The target was a MafI family immunity protein from Actinomycetes, possibly a single domain of it.

Target sequence: MDAVEYTAEIKELLEESLISTPSVAVDVRDLLVAGEFSLAFDTMCSWIYEDELPISSDFYERLVRLSEDLGSHDLITLMHELVTG

Starting antibody Fv, numbered sequentially along each chain: VH: EVQLQESGPSLVKPSQTLSLTCSVTGDSFTKLILSWIRKFPGNKLEYMGYIFGNGRAIYHPSLKSRISITRDTSKNQHYLQLSSVTTEDTATYYCANGAFKYWGEGTLVTVSA VL: DIVLTQSPATLSVTPGDSVSLSCRASQSVDIHLHWYQQKSHESPRLLIKYASTLLSGIPSRFSGSGSGTDFTLSINSVETEDFGMYFCQQRYTHHPTFGGGTKLEIK

The predicted pose of the binder on its target:
Amino acid sequence: MDAVEYTAEIKELLEESLISTPSVAVDVRDLLVAGEFSLAFDTMCSWIYEDELPISSDFYERLVRLSEDLGSHDLITLMHELVTG
Amino acid sequence: EVQLQESGPSLVKPSQTLSLTCSVTGDSFTKLILSWIRKFPGNKLEYMGYIFGNGRAIYHPSLKSRISITRDTSKNQHYLQLSSVTTEDTATYYCANGAFKYWGEGTLVTVSA
Amino acid sequence: DIVLTQSPATLSVTPGDSVSLSCRASQSVDIHLHWYQQKSHESPRLLIKYASTLLSGIPSRFSGSGSGTDFTLSINSVETEDFGMYFCQQRYTHHPTFGGGTKLEIK
């Protein structure tokens, strides 16, 4: 994936997430503008996990695929517990 | 279950650097956001800053010139340093996760000559 | 910073009374307002997140309401274990802030 594709995918995930805190959304978007795609992804995932926000299985699979591309694996295994049917 | 424990000196002299450790036990807490909060005499709570699992730290602007939050994932420890302390930094210091669901026991730090 | 003003500063009540604690924000925080209990010699305990969502393990006599700038924590039939400090907190901005607290004490 290139920079345009990373930005689009992470923005789409952010918008589909239950993250509702505006400062978190701004942080993630600022990191994307700075080209910090792994850090933006990790920031988004950290807040989803911290707030225990439910995610769909489709959302989780997209996180897994993107984490493999970015090499950002630390949290993704744990986030499986947030999947709801 | 996640458990947090603050440690460090209980007495610090003015102009010195206050250094505290938050030790973490339990599943995968080192992947969570870790916050530092302090409670002043008179029951005022103040958020100080936080650090992500990947090491990125964000600080309250009023403390930004004096504060450092870092981590050592191999030890499951997070660190607070606050430089140039005064008696006004006397407080009970807590670590907590980003959602403020898990808190340490707190440690009283007195800044006195 | 967003200022949170809690009132009253102190509530003196008898066990069995029902009470309401107020938190008013200096600007809208939408639903990003959270409530904590802190008893003597203990750490803060999160009771309610996002204005009205009761955390698991918190007694159902606790409830929260409000949005925007005006928020309320209600305790239906206060029990002796409920005495202590109560704080509101906003997490709408990058810099969370806490209210000054309400002390719930026995009459």

All structures and binding effects described here were predicted by computation, and none was measured.

The first variant was heavy A99R + light R91S. Heavy Ala99 had rested against target Glu50 and hydrogen-bonded to it through the backbone, while light Arg91 had formed a salt bridge with target Asp51. There was reason to expect stronger binding from the pair, which became the incumbent. Heavy Arg99 took over the Asp51 salt bridge, lay against target Trp47 and hydrogen-bonded to target Thr21; light Ser91 only grazed the target. The charge apparently worked better from the heavy chain, with serine perhaps making room, though neither mutation was tested alone.

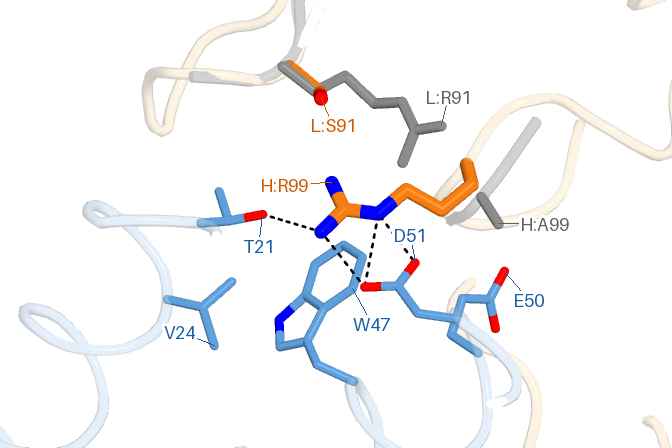
Heavy A99R + light R91S near target Thr21, Trp47, Glu50 and Asp51, with old side chains gray, new ones orange and target residues blue. Each close-up shows one of several predicted models, with close polar atoms joined by dashes; the description keeps to bonds found in a majority of the models.

Heavy I33L + G98R changed an isoleucine that contacted target Ser46, Trp47 and Glu50, and a glycine whose backbone bonded to Glu50. The predicted consequence for complex formation was a large loss. Arg98 reached target Ser23, Asp27 and Trp47, but the antibody shifted, Leu33 merely brushed target Thr43, and the glycine's bond disappeared. The new salt bridge with Asp27 seemingly could not repay the disturbance.

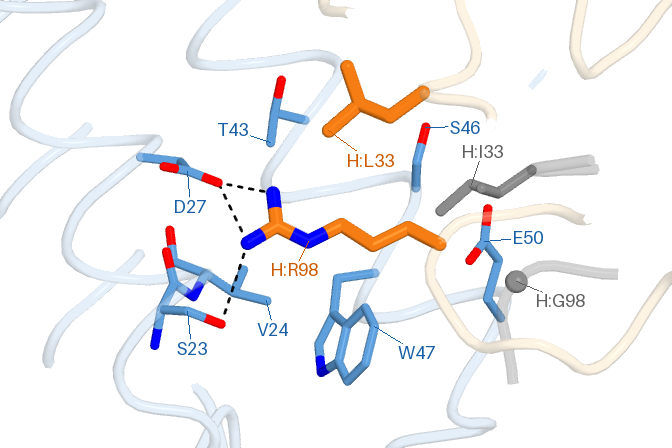
Heavy I33L + G98R near target Ser23, Asp27, Trp47 and Glu50.

Heavy I33L was then applied alone to the incumbent, again replacing the isoleucine beside target Ser46, Trp47 and Glu50. The models marked it as probably a far worse binder. Leucine retained only Trp47, while heavy Lys31 and Tyr50 also lost contacts. Since the two isomers are similarly hydrophobic, isoleucine's branching near the backbone was probably what suited this site.

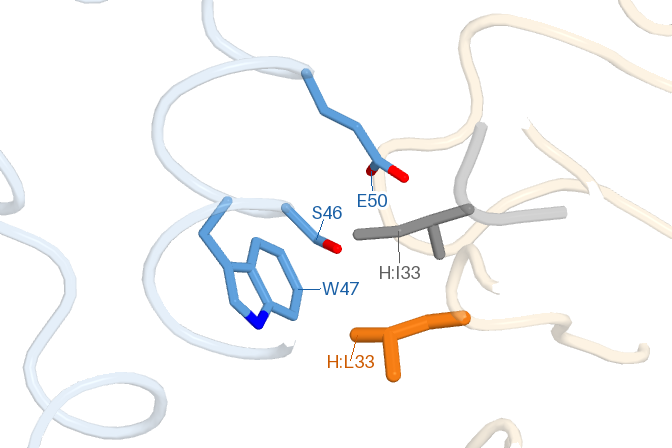
Heavy I33L beside target Ser46, Trp47 and Glu50.

In heavy S28D + L32Y + N97D, the original serine had touched target Leu78, the leucine had skimmed target Glu50, and the asparagine had hydrogen-bonded to Glu50. Much weaker binding was expected. No reliable placement of the antibody emerged, so contacts could not explain the result. Adding acids against an already acidic surface was one plausible cause.

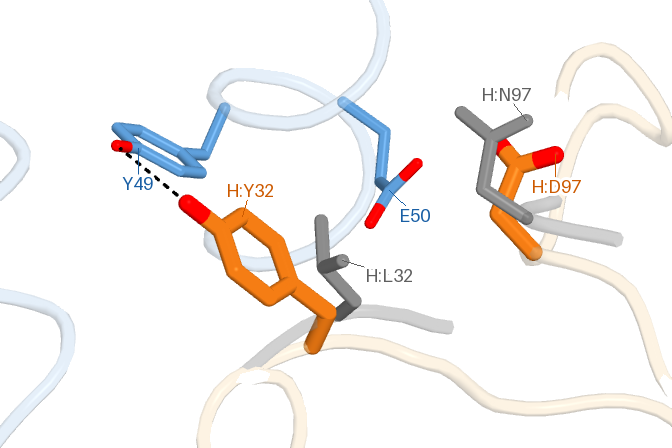
Heavy L32Y + N97D near target Tyr49 and Glu50.

Heavy F52S removed a CDR-H2 ring that lay across target Thr43, Ser46 and Trp47. For the modelled complex, this meant a large loss. Serine found no lasting contact, and heavy Ser28, Lys31 and Ile33 each gave up one. A small polar side chain presumably left this nonpolar patch uncovered, loosening the surrounding interface.

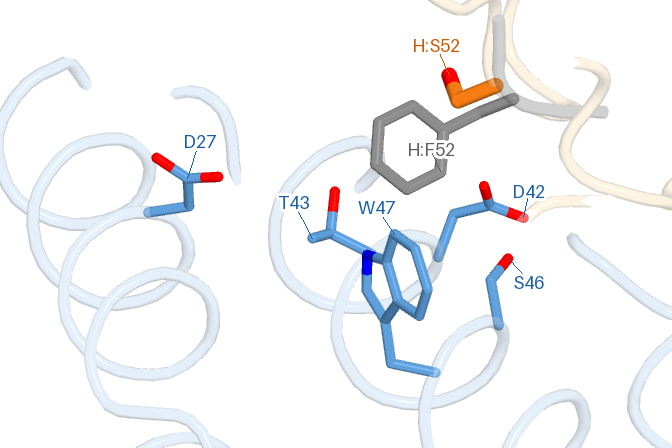
Heavy F52S near target Thr43, Ser46 and Trp47.

Heavy S28W + F52Q + R99K altered the serine by target Leu78, the ring over target Thr43, Ser46 and Trp47, and the arginine bridging to target Asp51. The prediction was a far poorer binder. Its position on the target was too uncertain to assign contacts. Lysine preserved the charge, but losing the ring or arginine's broader hydrogen bonding could have mattered, as could the added tryptophan.

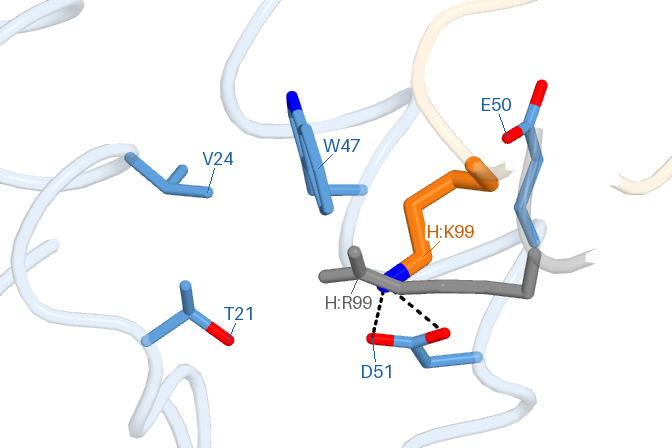
Heavy R99K near target Thr21, Trp47 and Asp51.

Heavy Y50M + F52L + N54K reworked CDR-H2, where Tyr50 had touched target Trp47, Phe52 had covered target Thr43, Ser46 and Trp47, and Asn54 had bonded to target Asp42. Binding was expected to be neither stronger nor weaker, and the incumbent stayed. Met50 kept Trp47, whereas Leu52 kept only Thr43. Lys54 hydrogen-bonded to target Ser38 and the Leu70 backbone and contacted Leu39, Asp42 and Ser72. Those additions may have offset the smaller hydrophobic residue at heavy 52.

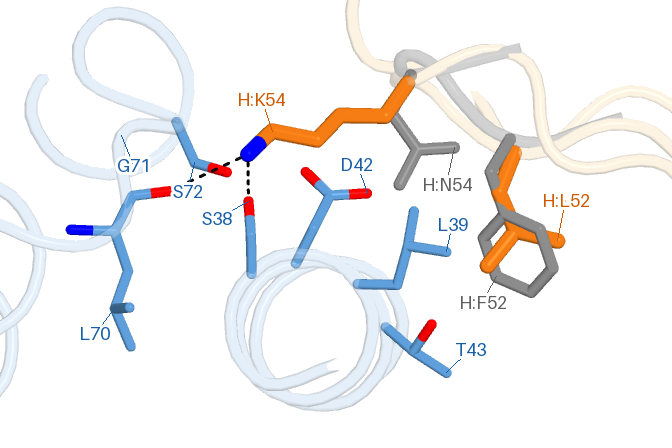
Heavy F52L + N54K near target Ser38, Leu39, Asp42, Thr43 and Leu70.

Heavy N54H + R56Q + R99H replaced the asparagine bonded to target Asp42 and the arginines paired with target Asp27 and Asp51. The computed effect on complex formation was a large loss. His54 hydrogen-bonded to target Thr43 and His99 to Asp51, while Gln56 hardly reached target Leu31. Both salt bridges were gone, suggesting that largely neutral hydrogen-bonding groups were poor substitutes for positive charge.

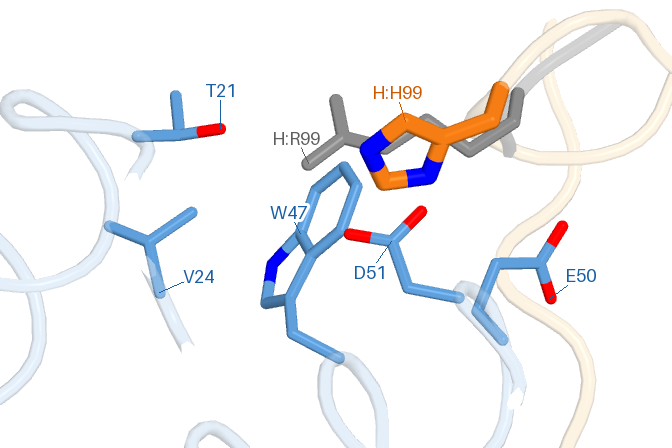
Heavy R99H near target Thr21, Trp47, Glu50 and Asp51.

Heavy R56F + R99T changed the same arginines, which besides their salt bridges had hydrogen-bonded to target Thr43 and Thr21, respectively. This was probably a much worse binder, according to the models. Phe56 settled on target Leu39 and Thr99 against target Trp47, Glu50 and Asp51, while heavy Phe52 lost Trp47. Surface contact apparently could not replace the charge pairing, although the two mutations' shares were unresolved.

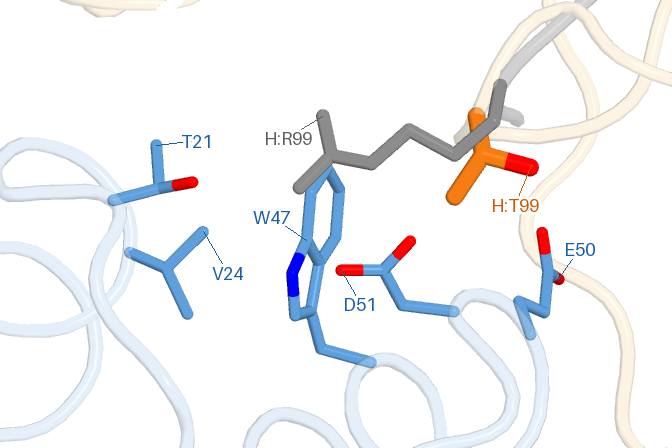
Heavy R99T near target Trp47, Glu50 and Asp51.

Heavy I33T + F52N + R99L exchanged three residues that all touched target Trp47, the arginine also pairing with target Asp51. There were grounds to expect far weaker binding. The models settled on no dependable arrangement, leaving the cause uncertain. Two hydrophobic side chains had become polar and a charged one hydrophobic, plausibly mismatching all three sites.

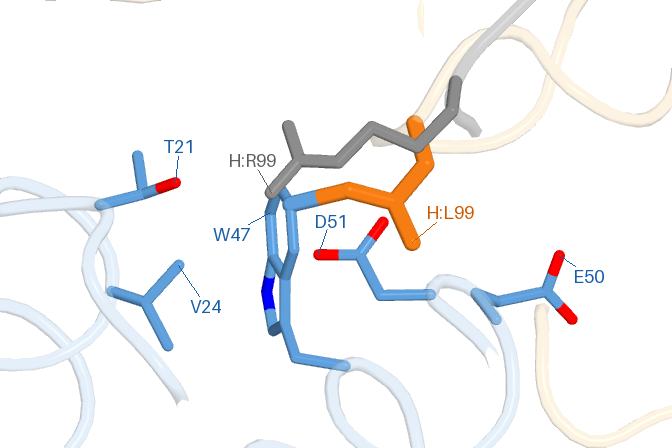
Heavy R99L near target Thr21, Trp47 and Asp51.

Heavy N54V + R56T + G98K replaced residues bonded to target Asp42, Asp27 and Glu50, respectively. The consequence for the predicted complex was a large loss. Val54 touched target Leu31, Thr56 hydrogen-bonded to Asp27, and Lys98 kept the Glu50 backbone bond while contacting target Trp47 and pairing with Asp51. However, the antibody moved, pulling heavy Phe52 off target Thr43 and Ser46 and heavy Arg99 off target Thr21. Both variants with a long side chain at heavy 98 had shifted, hinting at limited room.

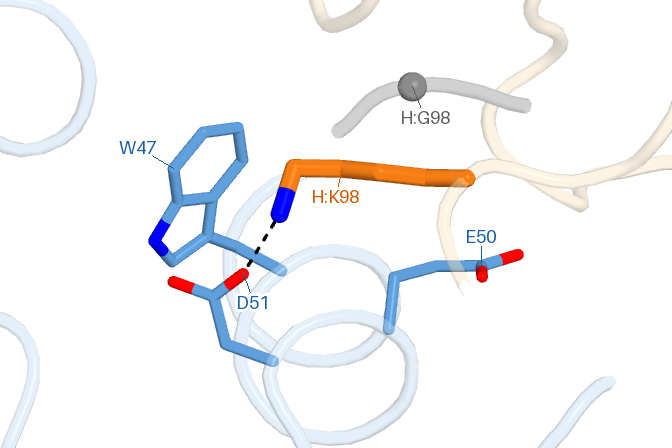
Heavy G98K near target Trp47, Glu50 and Asp51.

Heavy N97D + light Y50Q changed the asparagine hydrogen-bonded to target Glu50 and a tyrosine at the fringe of target Asp51. The variant was predicted to be a far worse binder. Light Gln50 bonded to target Ser20, but heavy Asp97 put a negative charge close to Glu50, and heavy Ser28 and Lys31 lost contacts. Repulsion was the likeliest explanation, consistent with the earlier variant containing N97D.

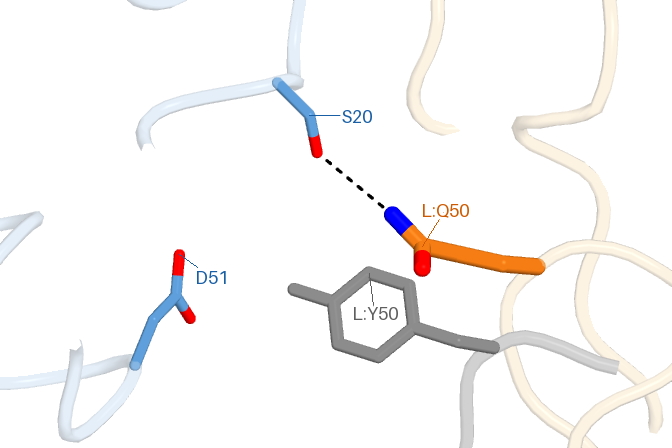
Light Y50Q near target Ser20 and Asp51.

Heavy K31R + light Y50Q + light S52T involved a lysine resting on target Asp74 and Leu75, the tyrosine grazing target Asp51, and a serine without regular contact. There was reason to expect tighter binding, and all three mutations entered the incumbent. Heavy Arg31 formed salt bridges with target Asp42 and Asp74 and lay along Tyr49, Leu75 and Leu78. Light Gln50 only skimmed target Ser20, light Thr52 made no consistent contact, and heavy Lys101 lost its bridge to target Glu52. Arginine's broad charged tip, spanning two acids, was the likeliest contributor, though it was not isolated.

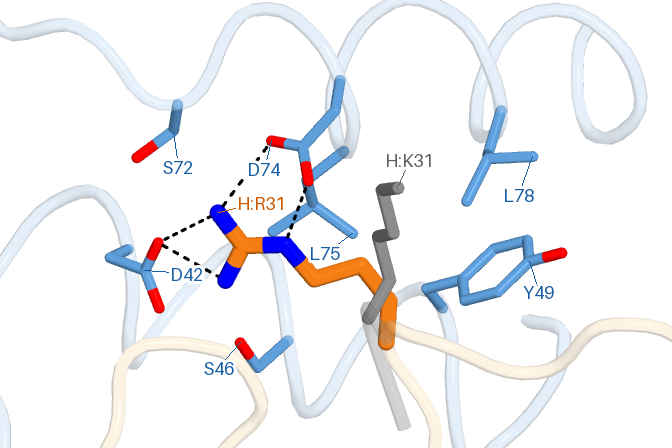
Heavy K31R near target Asp42, Tyr49, Asp74, Leu75 and Leu78.

Heavy F52W enlarged the ring covering target Thr43, Ser46 and Trp47. The modelled consequence for complex formation was a large loss. Tryptophan kept all three contacts, but heavy Tyr50 lost Trp47, heavy Arg56 lost its bridge to target Asp27, and heavy Arg31 lost target Leu78. Despite polar contacts gained elsewhere, the extra bulk seemed to displace useful neighbours.

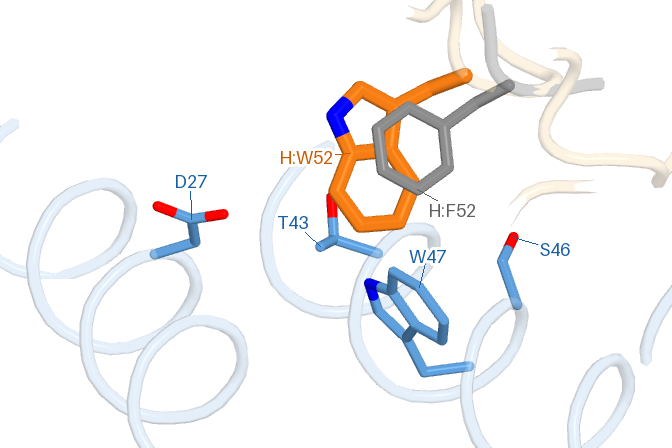
Heavy F52W near target Asp27, Thr43, Ser46 and Trp47.

Light H95P changed a CDR-L3 histidine with no persistent target contact. The models indicated a probably better binder, and it became the incumbent. Proline made no such contact either, so contacts did not explain the gain. Proline is common here in kappa light chains and may have steadied the loop.

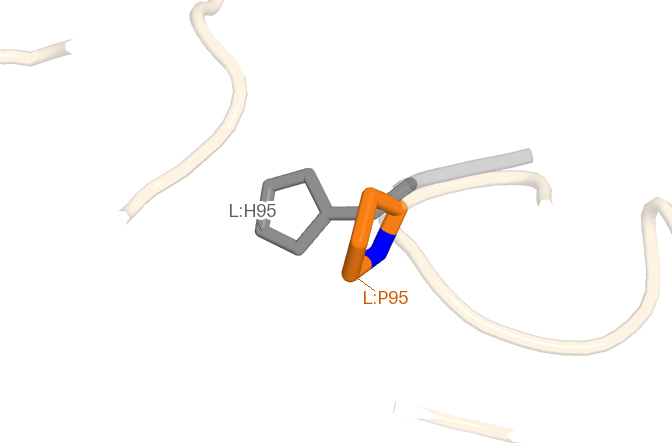
Light H95P, with no target residue close enough to be drawn.

Light H32N replaced a CDR-L1 histidine that touched target Ser20 and Pro22 and hydrogen-bonded to the Ser20 backbone. Binding was expected to remain about the same, so the histidine was kept. Asparagine only brushed target Ser20, Thr21 and Pro22, suggesting that this peripheral bond contributed little.

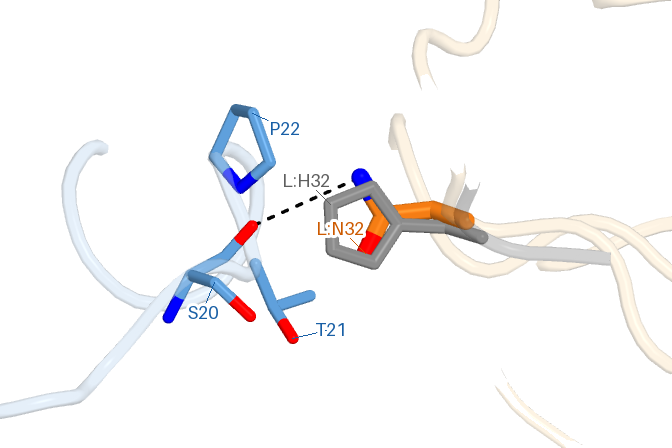
Light H32N near target Ser20, Thr21 and Pro22.

The best design overall carried heavy K31R + A99R and light Y50Q + S52T + R91S + H95P. It was predicted to bind far better than the start, with a confidently modelled interface.

Final sequence: VH: EVQLQESGPSLVKPSQTLSLTCSVTGDSFTRLILSWIRKFPGNKLEYMGYIFGNGRAIYHPSLKSRISITRDTSKNQHYLQLSSVTTEDTATYYCANGRFKYWGEGTLVTVSA VL: DIVLTQSPATLSVTPGDSVSLSCRASQSVDIHLHWYQQKSHESPRLLIKQATTLLSGIPSRFSGSGSGTDFTLSINSVETEDFGMYFCQQSYTHPPTFGGGTKLEIK

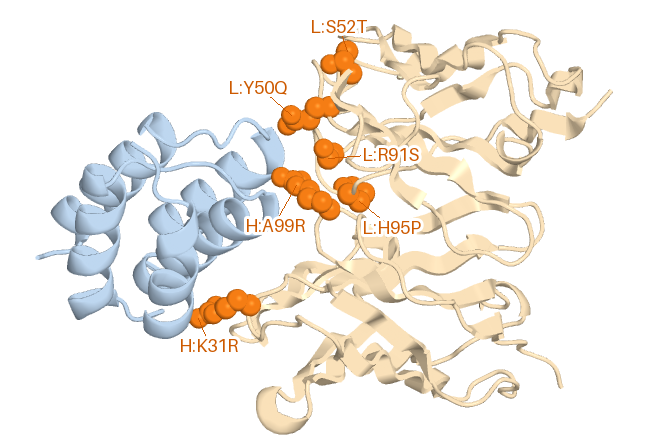
The final complex, with the target pale blue, the binder pale orange and side chains that differ from the start as orange spheres.

The predictions favored a fitted hydrophobic centre surrounded by positive charge. Heavy Ile33 and Phe52, alongside heavy Tyr50, covered target Thr43, Ser46 and Trp47. Heavy 33 preferred isoleucine to leucine, and heavy 52 wanted a medium-sized hydrophobic side chain: serine and tryptophan fared badly, while leucine was tolerated in one combination.

Around that centre, the favored arrangement paired heavy Arg31 with target Asp42 and Asp74, heavy Arg56 with target Asp27, and heavy Arg99 with target Asp51, although each was tested only alongside other mutations. Target Glu50 was best met by neutral heavy Asn97 and the backbone of heavy Gly98. The light chain appeared more permissive at position 32 and benefited from proline at 95.

The predictions argued against an acid beside target Glu50, against removing the heavy-chain arginines, and against long side chains at heavy 98, where new salt bridges came with a displaced interface.